A tyrosine near the end of a helix sat in the middle of the site on small, acid-soluble spore protein N, with mostly polar and charged residues around it. The binder, a nanobody (VHH), reached it with both CDR2 and CDR3.

Target sequence: MPYHKNQQQAFQAAQQGTEQAKDVYTNIVSNDPDYGTHLKRLKNEVNEAYQQIENALEVASEHQKSQLQQFQQDLQSIMNEVNE

Starting nanobody: QVQLVESGGGLVQAGGSLRLSCAASGFTSSIRAMAWFRRAPGKEREFVAAIISSGGVTFYTDSVKGRFTISRDHAKNTVSLQMNSLRPEDTAVYYCAARLSGGGLRSISAYLYWGQGTRVTVSA

The predicted pose of the binder on its target:
Amino acid sequence: MPYHKNQQQAFQAAQQGTEQAKDVYTNIVSNDPDYGTHLKRLKNEVNEAYQQIENALEVASEHQKSQLQQFQQDLQSIMNEVNE
Amino acid sequence: QVQLVESGGGLVQAGGSLRLSCAASGFTSSIRAMAWFRRAPGKEREFVAAIISSGGVTFYTDSVKGRFTISRDHAKNTVSLQMNSLRPEDTAVYYCAARLSGGGLRSISAYLYWGQGTRVTVSA
């Protein structure tokens, strides 16, 4: 596959993974009887997004690296909010 | 005494913009998240947007993504909601809320502090 196509696909996966984790966090309800299960799902989505970001960083342009680093920071902030 | 005070509501034509503001005062503990909820006529309060203090990360319900921007003046504990490309279905009373604990953003009961609400009307 062309180099720029693989680079674009990797970035899109990282972006979508980060947004999926944010969406899961947005929908968590703390007083839900299944909160522990929802929190476990969130942690799994965050870990998957981290992996997608790492994969994308291996092929990223300099501009994309800045955006991917911001995605990492967003995920860390979510984890800080739930891991007290 | 803890207070949240909203401002900036009003009447606007579809496609227009408004900027809501929420000033927080009297808090003795750090605010973990501030959020906007809205209640349309005949409906329950629904989540619109939130910003968490850690990293200032923002979150939006799907129907407002790309149109609304939440922001925070960290030094003043003030939160704003820039609402662009407004639609008649955005008509609601908008409430600012604050929570001192972590956890999910949609849990209305976890937000112990609420403003009085500011009315936004979007005419066709």
């Amino acid at each position: 596959m062309p180099y720029h196509k693989n680079q674009q696909q990797a970035f899109q996966a990282a972006q979508q993974g980060t947004e999926q984790a944010k969406d899961v966090y947005t929908n968590i309800v703390s007083n839900d009887p299944d909160y522990g299960t929802h929190l476990k799902r969130l942690k799994n989505e965050v870990n998957e997004a981290y992996q997608q970001i790492e994969n994308a960083l291996e092929v990223a342009s300099e501009h994309q690296k800045s955006q991917l680093q911001q995605f990492q920071q967003d995920l860390q902030s979510i984890m800080n909010e739930v891991n007290e | 005494q803890v207070q949240l005070v909203e401002s900036g509501g009003g009447l606007v034509q579809a496609g227009g913009s408004l900027r809501l503001s929420c000033a927080a005062s009297g808090f003795t503990s750090s605010i973990r998240a501030m959020a906007w909820f809205r209640r349309a006529p005949g409906k329950e309060r629904e989540f619109v947007a939130a910003i968490i203090s850690s990293g200032g990360v923002t979150f939006y319900t799907d129907s407002v993504k790309g149109r609304f921007t939440i922001s925070r003046d960290h030094a003043k504990n003030t939160v704003s909601l820039q609402m662009n490309s407004l639609r008649p279905e955005d008509t609601a009373v908008y409430y600012c809320a604050a929570r001192l604990s972590g956890g999910g953003l949609r849990s209305i009961s976890a937000y112990l502090y609420w403003g009085q609400g500011t009315r936004v009307t979007v005419s066709a």

Nothing here was measured experimentally; the structures and the effects on binding are all computed predictions. Residues are numbered sequentially along each chain, without an antibody numbering scheme.

That tyrosine, the target's Tyr25, lay against the binder's Phe59 and Leu105. CDR2 also crossed the target helix bearing Asp74, Ser77 and Glu81, while CDR3 followed the target from Tyr25 into the loop at Ser30. The binder's Arg32 and Lys65 formed salt bridges with the target's Glu81 and Asp23, respectively.

## Candidate 1: S107D

Ser107, in CDR3, hydrogen-bonded to the backbone of the target's Ser30. Applied to the starting binder, S107D was predicted to be beneficial for binding. The aspartate kept the backbone bond, gained a hydrogen bond to the Ser30 side chain and rested against that residue, while the binder's Arg106 picked up contact with the target's Val29. A carboxylate probably held this loop more completely than a hydroxyl could. The edit was carried forward.

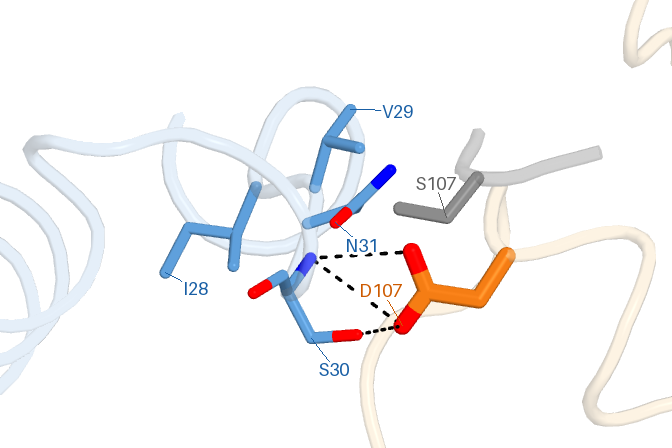
S107D beside the target's Val29 and Ser30, with the old side chain in gray, the new one in orange and target residues in blue. Throughout, dashed lines are the polar contacts of just the one model drawn; only those that persist from model to model count as bonds in the text.

## Candidate 2: F59M

Phe59, in CDR2, nestled among the target's Lys22, Tyr25 and Ile78. Predicted binding under F59M was severely impaired. The variant could not be placed reliably on the target, so there were no new contacts to read. Methionine is hydrophobic too, but a flexible chain was presumably a poor substitute for a flat, rigid ring.

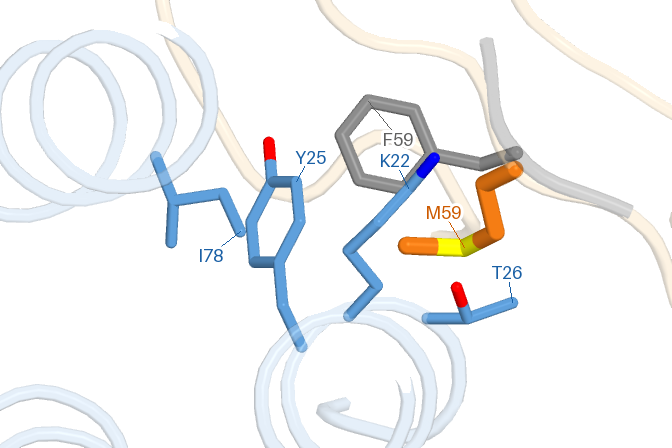
F59M laid onto the earlier design's pose, near the target's Lys22, Tyr25 and Ile78.

## Candidate 3: R106Y

Arg106, in CDR3, stretched along the target's Thr26, Asn27 and Val29, hydrogen-bonding to the Thr26 backbone and to Asn27. The R106Y variant's modelled binding fell far below that of the best design so far. No dependable pose emerged. A stiff ring with a lone hydroxyl probably could not match arginine's reach or its spread of hydrogen-bond donors.

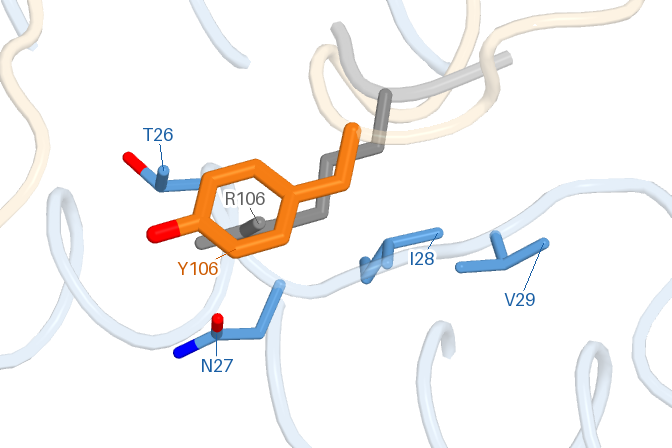
R106Y with the target's Thr26, Asn27 and Val29.

## Candidate 4: V57F

Val57, in CDR2, leaned on the target's Asp74. In this binder, V57F was predicted to be highly detrimental to binding. The arrangement of the complex became uncertain, and the simplest inference is that a phenyl ring needed more room than the facing helix allowed.

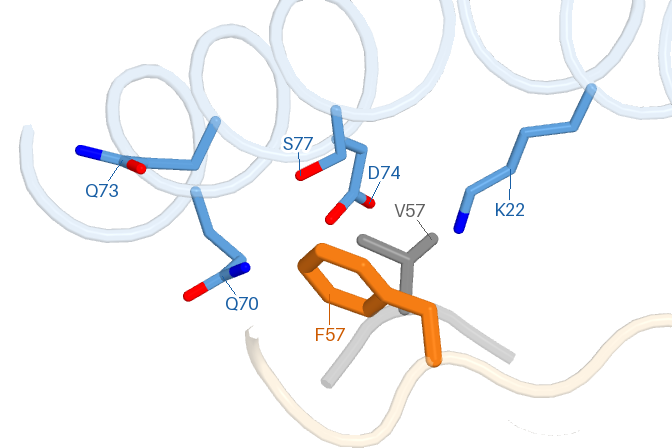
V57F with the target's Gln73, Asp74 and Ser77.

## Candidate 5: G102H

Gly102, in CDR3, only grazed the target's Glu81 and Glu84 in the best design so far. Computed binding under G102H was preserved. Histidine settled against both glutamates, so this acidic edge apparently accepted a polar ring without rewarding the extra contact. Glycine was retained.

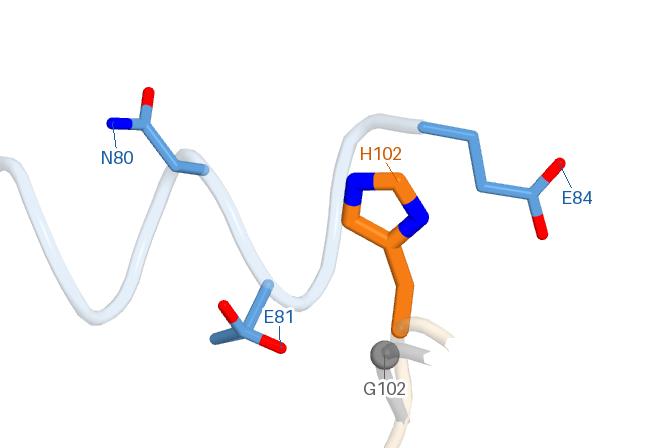
G102H with the target's Asn80, Glu81 and Glu84.

## Candidate 6: F59S

This edit put a small polar residue where the binder's Phe59 met the target's Lys22, Tyr25 and Ile78. The F59S variant was predicted to underperform the best design so far by a wide margin. It had no well-defined position on the target. Serine likely left bare the nonpolar surface that the ring had covered.

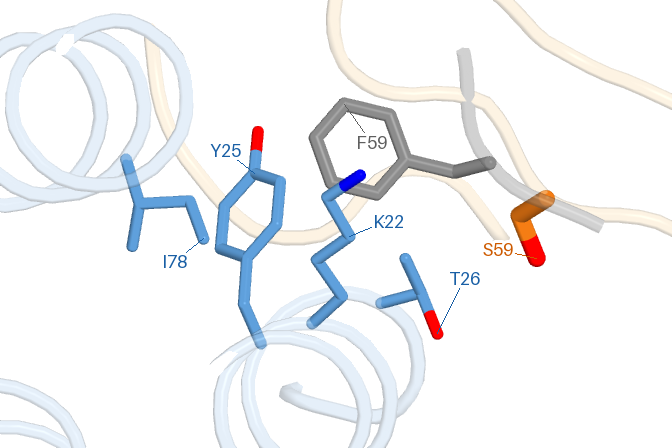
F59S with the target's Lys22, Tyr25 and Ile78.

## Candidate 7: F59Y

Here the same binder ring, set among the target's Lys22, Tyr25 and Ile78, acquired a hydroxyl. F59Y was predicted to be very harmful to binding. Again the pose was too uncertain to interpret. The hydroxyl may have been crowded, or buried without a partner. Taken with methionine and serine, this suggested a requirement for both the shape and the nonpolar character of phenylalanine.

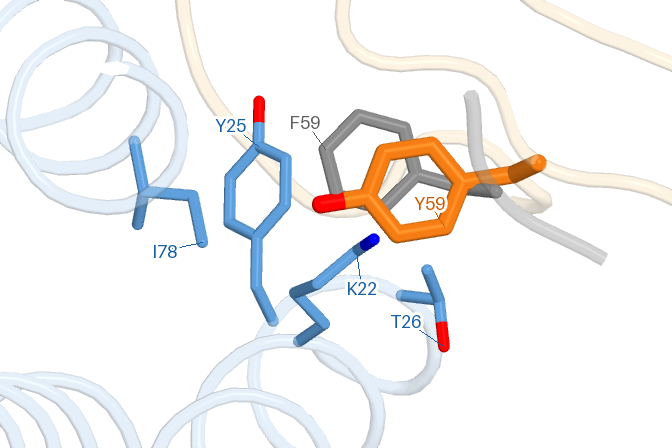
F59Y with the target's Lys22, Tyr25 and Ile78.

## Candidate 8: G103R

Gly103, in CDR3, used its backbone to hydrogen-bond with the target's Tyr25 and with the backbone of its Glu81. Modelled binding under G103R was impaired.

The arginine reached the target's Tyr35 and Val82 and bonded to the backbone at Glu81, Val82 and Glu84, but the glycine's own bonds were gone. Its neighbours in CDR3 changed too. Leu105 and Arg106 gained backbone bonds to the target's Thr26, the Arg106 side chain let go of the Thr26 backbone and Val29, and Asp107 lost its bond to the target's Ser30 backbone. Fitting in a large side chain seemed to cost the loop more than the new contacts repaid.

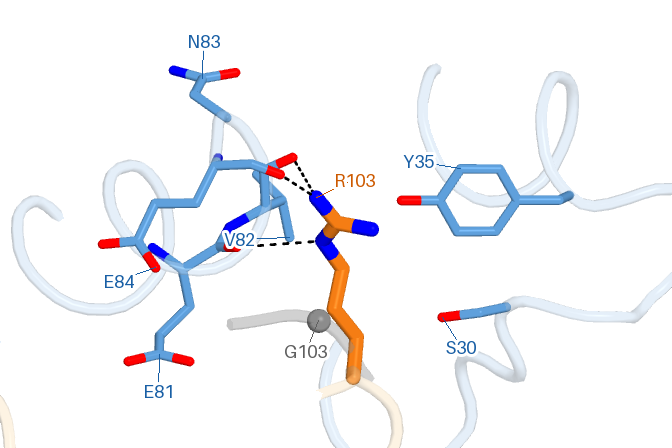
G103R with the target's Tyr35, Glu81, Val82 and Glu84.

## Candidate 9: D107E

The binder's Asp107 engaged both the backbone and the side chain of the target's Ser30. The D107E variant's predicted binding paralleled that of the best design so far. Glutamate kept those hydrogen bonds, though not the close packing. Elsewhere, the binder's Ser54 gained a hydrogen bond to the target's Ser77, and the binder's Arg106 left the target's Val29. A carboxylate of either length apparently served, and aspartate stayed.

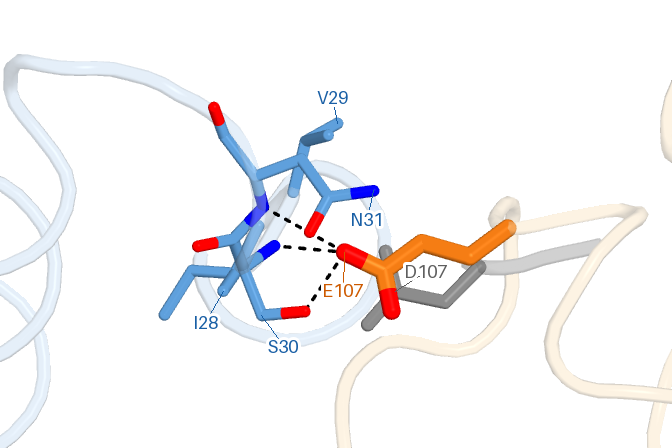
D107E with the target's Val29, Ser30 and Asn31.

## Candidate 10: V57Y

Tyrosine replaced the binder's Val57, which sat against the target's Asp74. Applied to this binder, V57Y was predicted to be strongly detrimental. No trustworthy complex was obtained. As with phenylalanine, bulk was the likely trouble, and a hydroxyl on the ring did not relieve it.

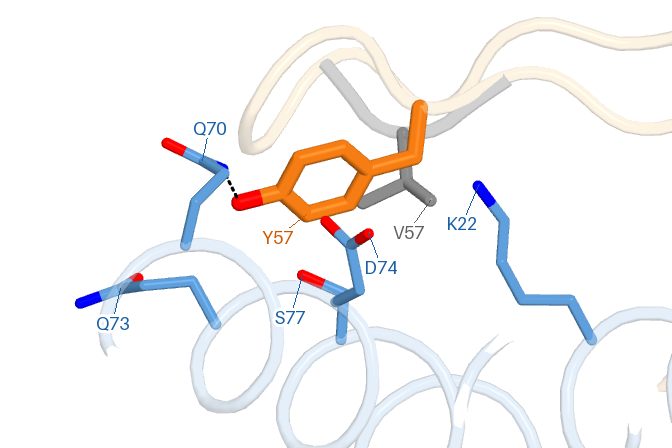
V57Y with the target's Gln73, Asp74 and Ser77.

## Candidate 11: G55S

Gly55, in CDR2, made only glancing contact with the target's Gln70 and Ser77. Predicted binding under G55S was greatly improved. The new serine hydrogen-bonded to Ser77, while the binder's Ser54 gave up its backbone bond to that residue and the binder's Arg106 stopped resting on the target's Thr26. A short hydroxyl side chain may have met Ser77 with better geometry, although this exchange hardly explains so large a gain. G55S was carried forward with S107D.

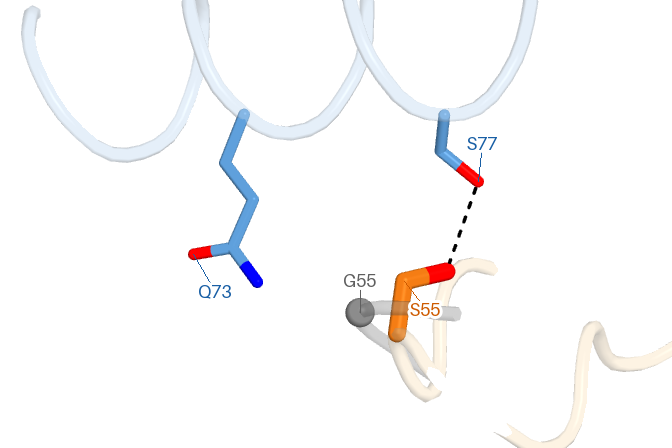
G55S with the target's Gln73 and Ser77.

## Candidate 12: L100D

Leu100, in CDR3, had no persistent contact with the target. The L100D variant's computed binding was about level with that of the best design so far. Aspartate found no partner either, which probably explains why so different a residue mattered so little, even though the binder's Arg32 lost its packing against the target's Glu81. Leucine was kept.

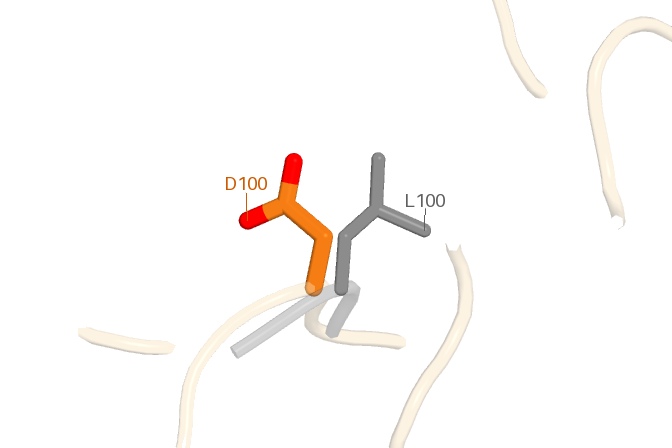
L100D, with no target residue near enough to be drawn.

## Candidate 13: L105Y

Leu105, in CDR3, pressed against the target's Tyr25. In this binder, L105Y was predicted to be very damaging to binding. The nanobody could no longer be positioned with confidence. One might expect two aromatic rings to pair well, but the space beside Tyr25 probably favored leucine's shorter, branched shape.

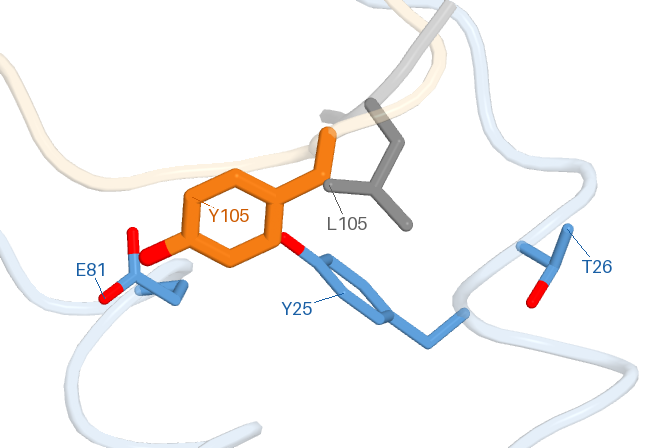
L105Y laid onto the earlier design's pose, near the target's Tyr25, Thr26 and Glu81.

## Candidate 14: V57T

By now the binder's Val57 touched both Asp74 and Ser77 of the target. Modelled binding under V57T was improved. Threonine no longer lay against Ser77, but it stayed on Asp74 and added a hydrogen bond to it. Being nearly the same shape as valine, it plausibly offered the carboxylate a donor without the crowding suspected for the aromatic residues. V57T joined G55S and S107D.

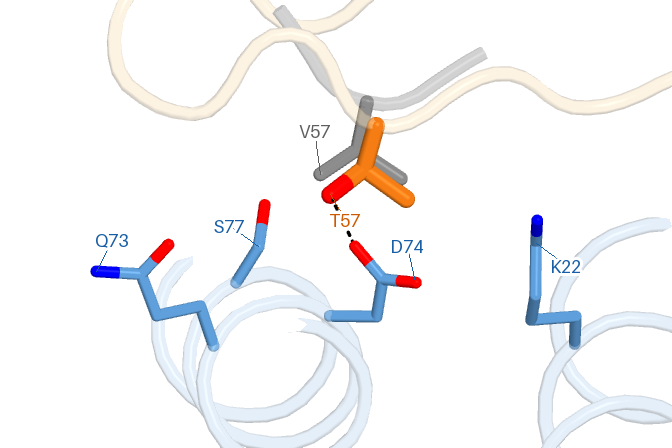
V57T with the target's Gln73, Asp74 and Ser77.

## Candidate 15: S101K

Ser101, in CDR3, just brushed the target's Glu81. The S101K variant's expected binding was comparable to that of the best design so far. Lysine made only faint contact with the target's Glu81 and Glu84. Its charge was complementary, but without a salt bridge it presumably added little, and the edit was not kept.

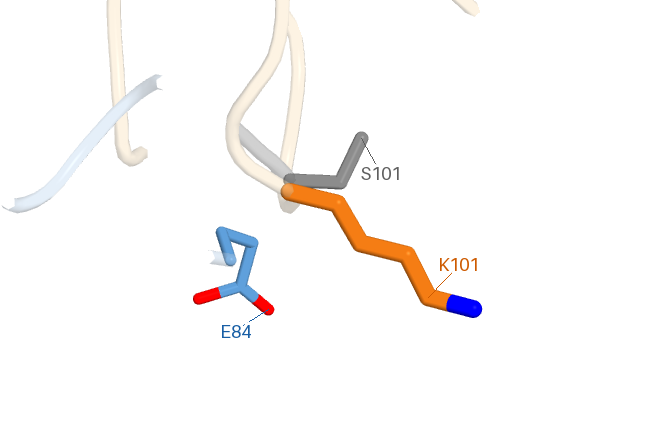
S101K with the target's Glu84.

## Candidate 16: L105D

Aspartate took the place of the binder's Leu105 against the target's Tyr25. L105D was predicted to be severely detrimental to binding. The pose was left unresolved. A charge in this nonpolar contact was probably costly to bury, and together with the tyrosine variant it suggested that both size and hydrophobicity mattered here.

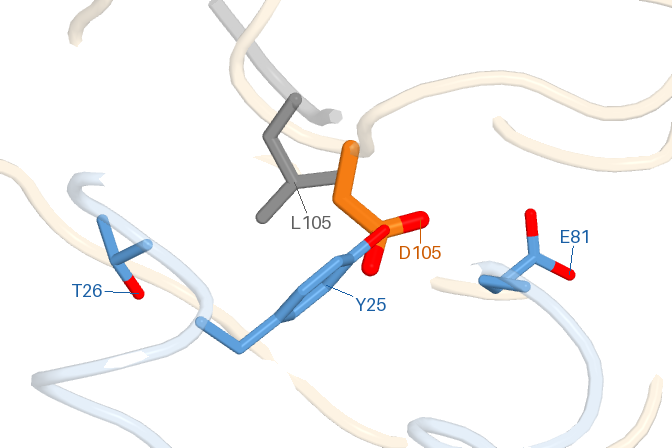
L105D laid onto the earlier design's pose, near the target's Tyr25, Thr26 and Glu81.

## Candidate 17: G102F

In the best design so far, the binder's Gly102 scarcely reached the target's Glu81. Predicted binding under G102F was impaired. The ring spread over the target's Asn80, Glu81 and Glu84, and the binder's Arg32 lost its bond to the Asn80 backbone and its packing against Glu81. Since histidine had been tolerated in an earlier design, the likely fault was a larger, wholly nonpolar ring covering acidic surface and disturbing Arg32.

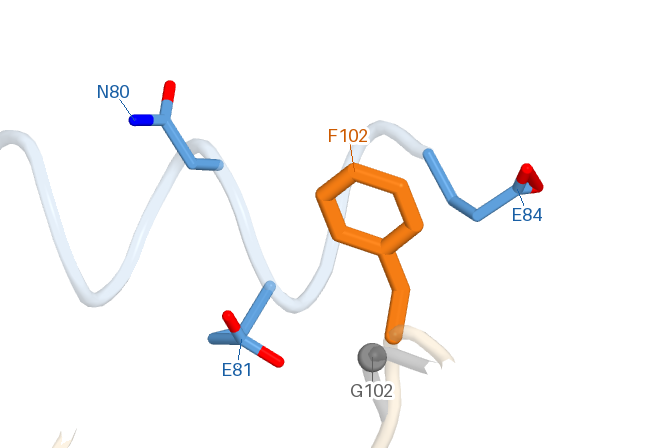
G102F with the target's Asn80, Glu81 and Glu84.

## The highest-ranked design

The best of the series was G55S+V57T+S107D. It was predicted to bind far better than the starting nanobody, and its interface was modelled with confidence.

Final sequence: QVQLVESGGGLVQAGGSLRLSCAASGFTSSIRAMAWFRRAPGKEREFVAAIISSSGTTFYTDSVKGRFTISRDHAKNTVSLQMNSLRPEDTAVYYCAARLSGGGLRDISAYLYWGQGTRVTVSA

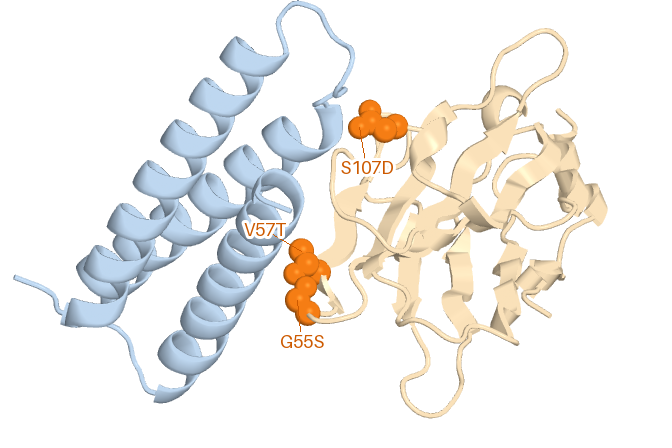
The whole final complex, with the target in pale blue, the binder in pale orange and the side chains that differ from the start as orange spheres.

## What this target wants from a binder

The predictions favored a closely fitted nonpolar centre around the target's Tyr25, supplied by the binder's Phe59 and Leu105. Alongside it they favored Gly103 for its backbone bonds and Arg106 for its reach along the target's Thr26, Asn27 and Val29. The salt bridges from the binder's Arg32 and Lys65 persisted, as did its Phe47 against the target's Thr26, but those positions were never varied.

Around that centre, the predictions favored polar side chains with a definite partner: serine at binder position 55 for the target's Ser77, threonine at 57 for its Asp74, and aspartate or glutamate at 107 for its Ser30. Charged residues at binder positions 100 and 101, where contact was faint or absent, made little difference.

They weighed against aromatic bulk at binder positions 57, 105 and 106, aspartate at 105, arginine at 103, phenylalanine at 102, and even conservative replacements of Phe59. On this surface, a small side chain placed to make a hydrogen bond was predicted to do more for binding than a large one that simply touched more of the target.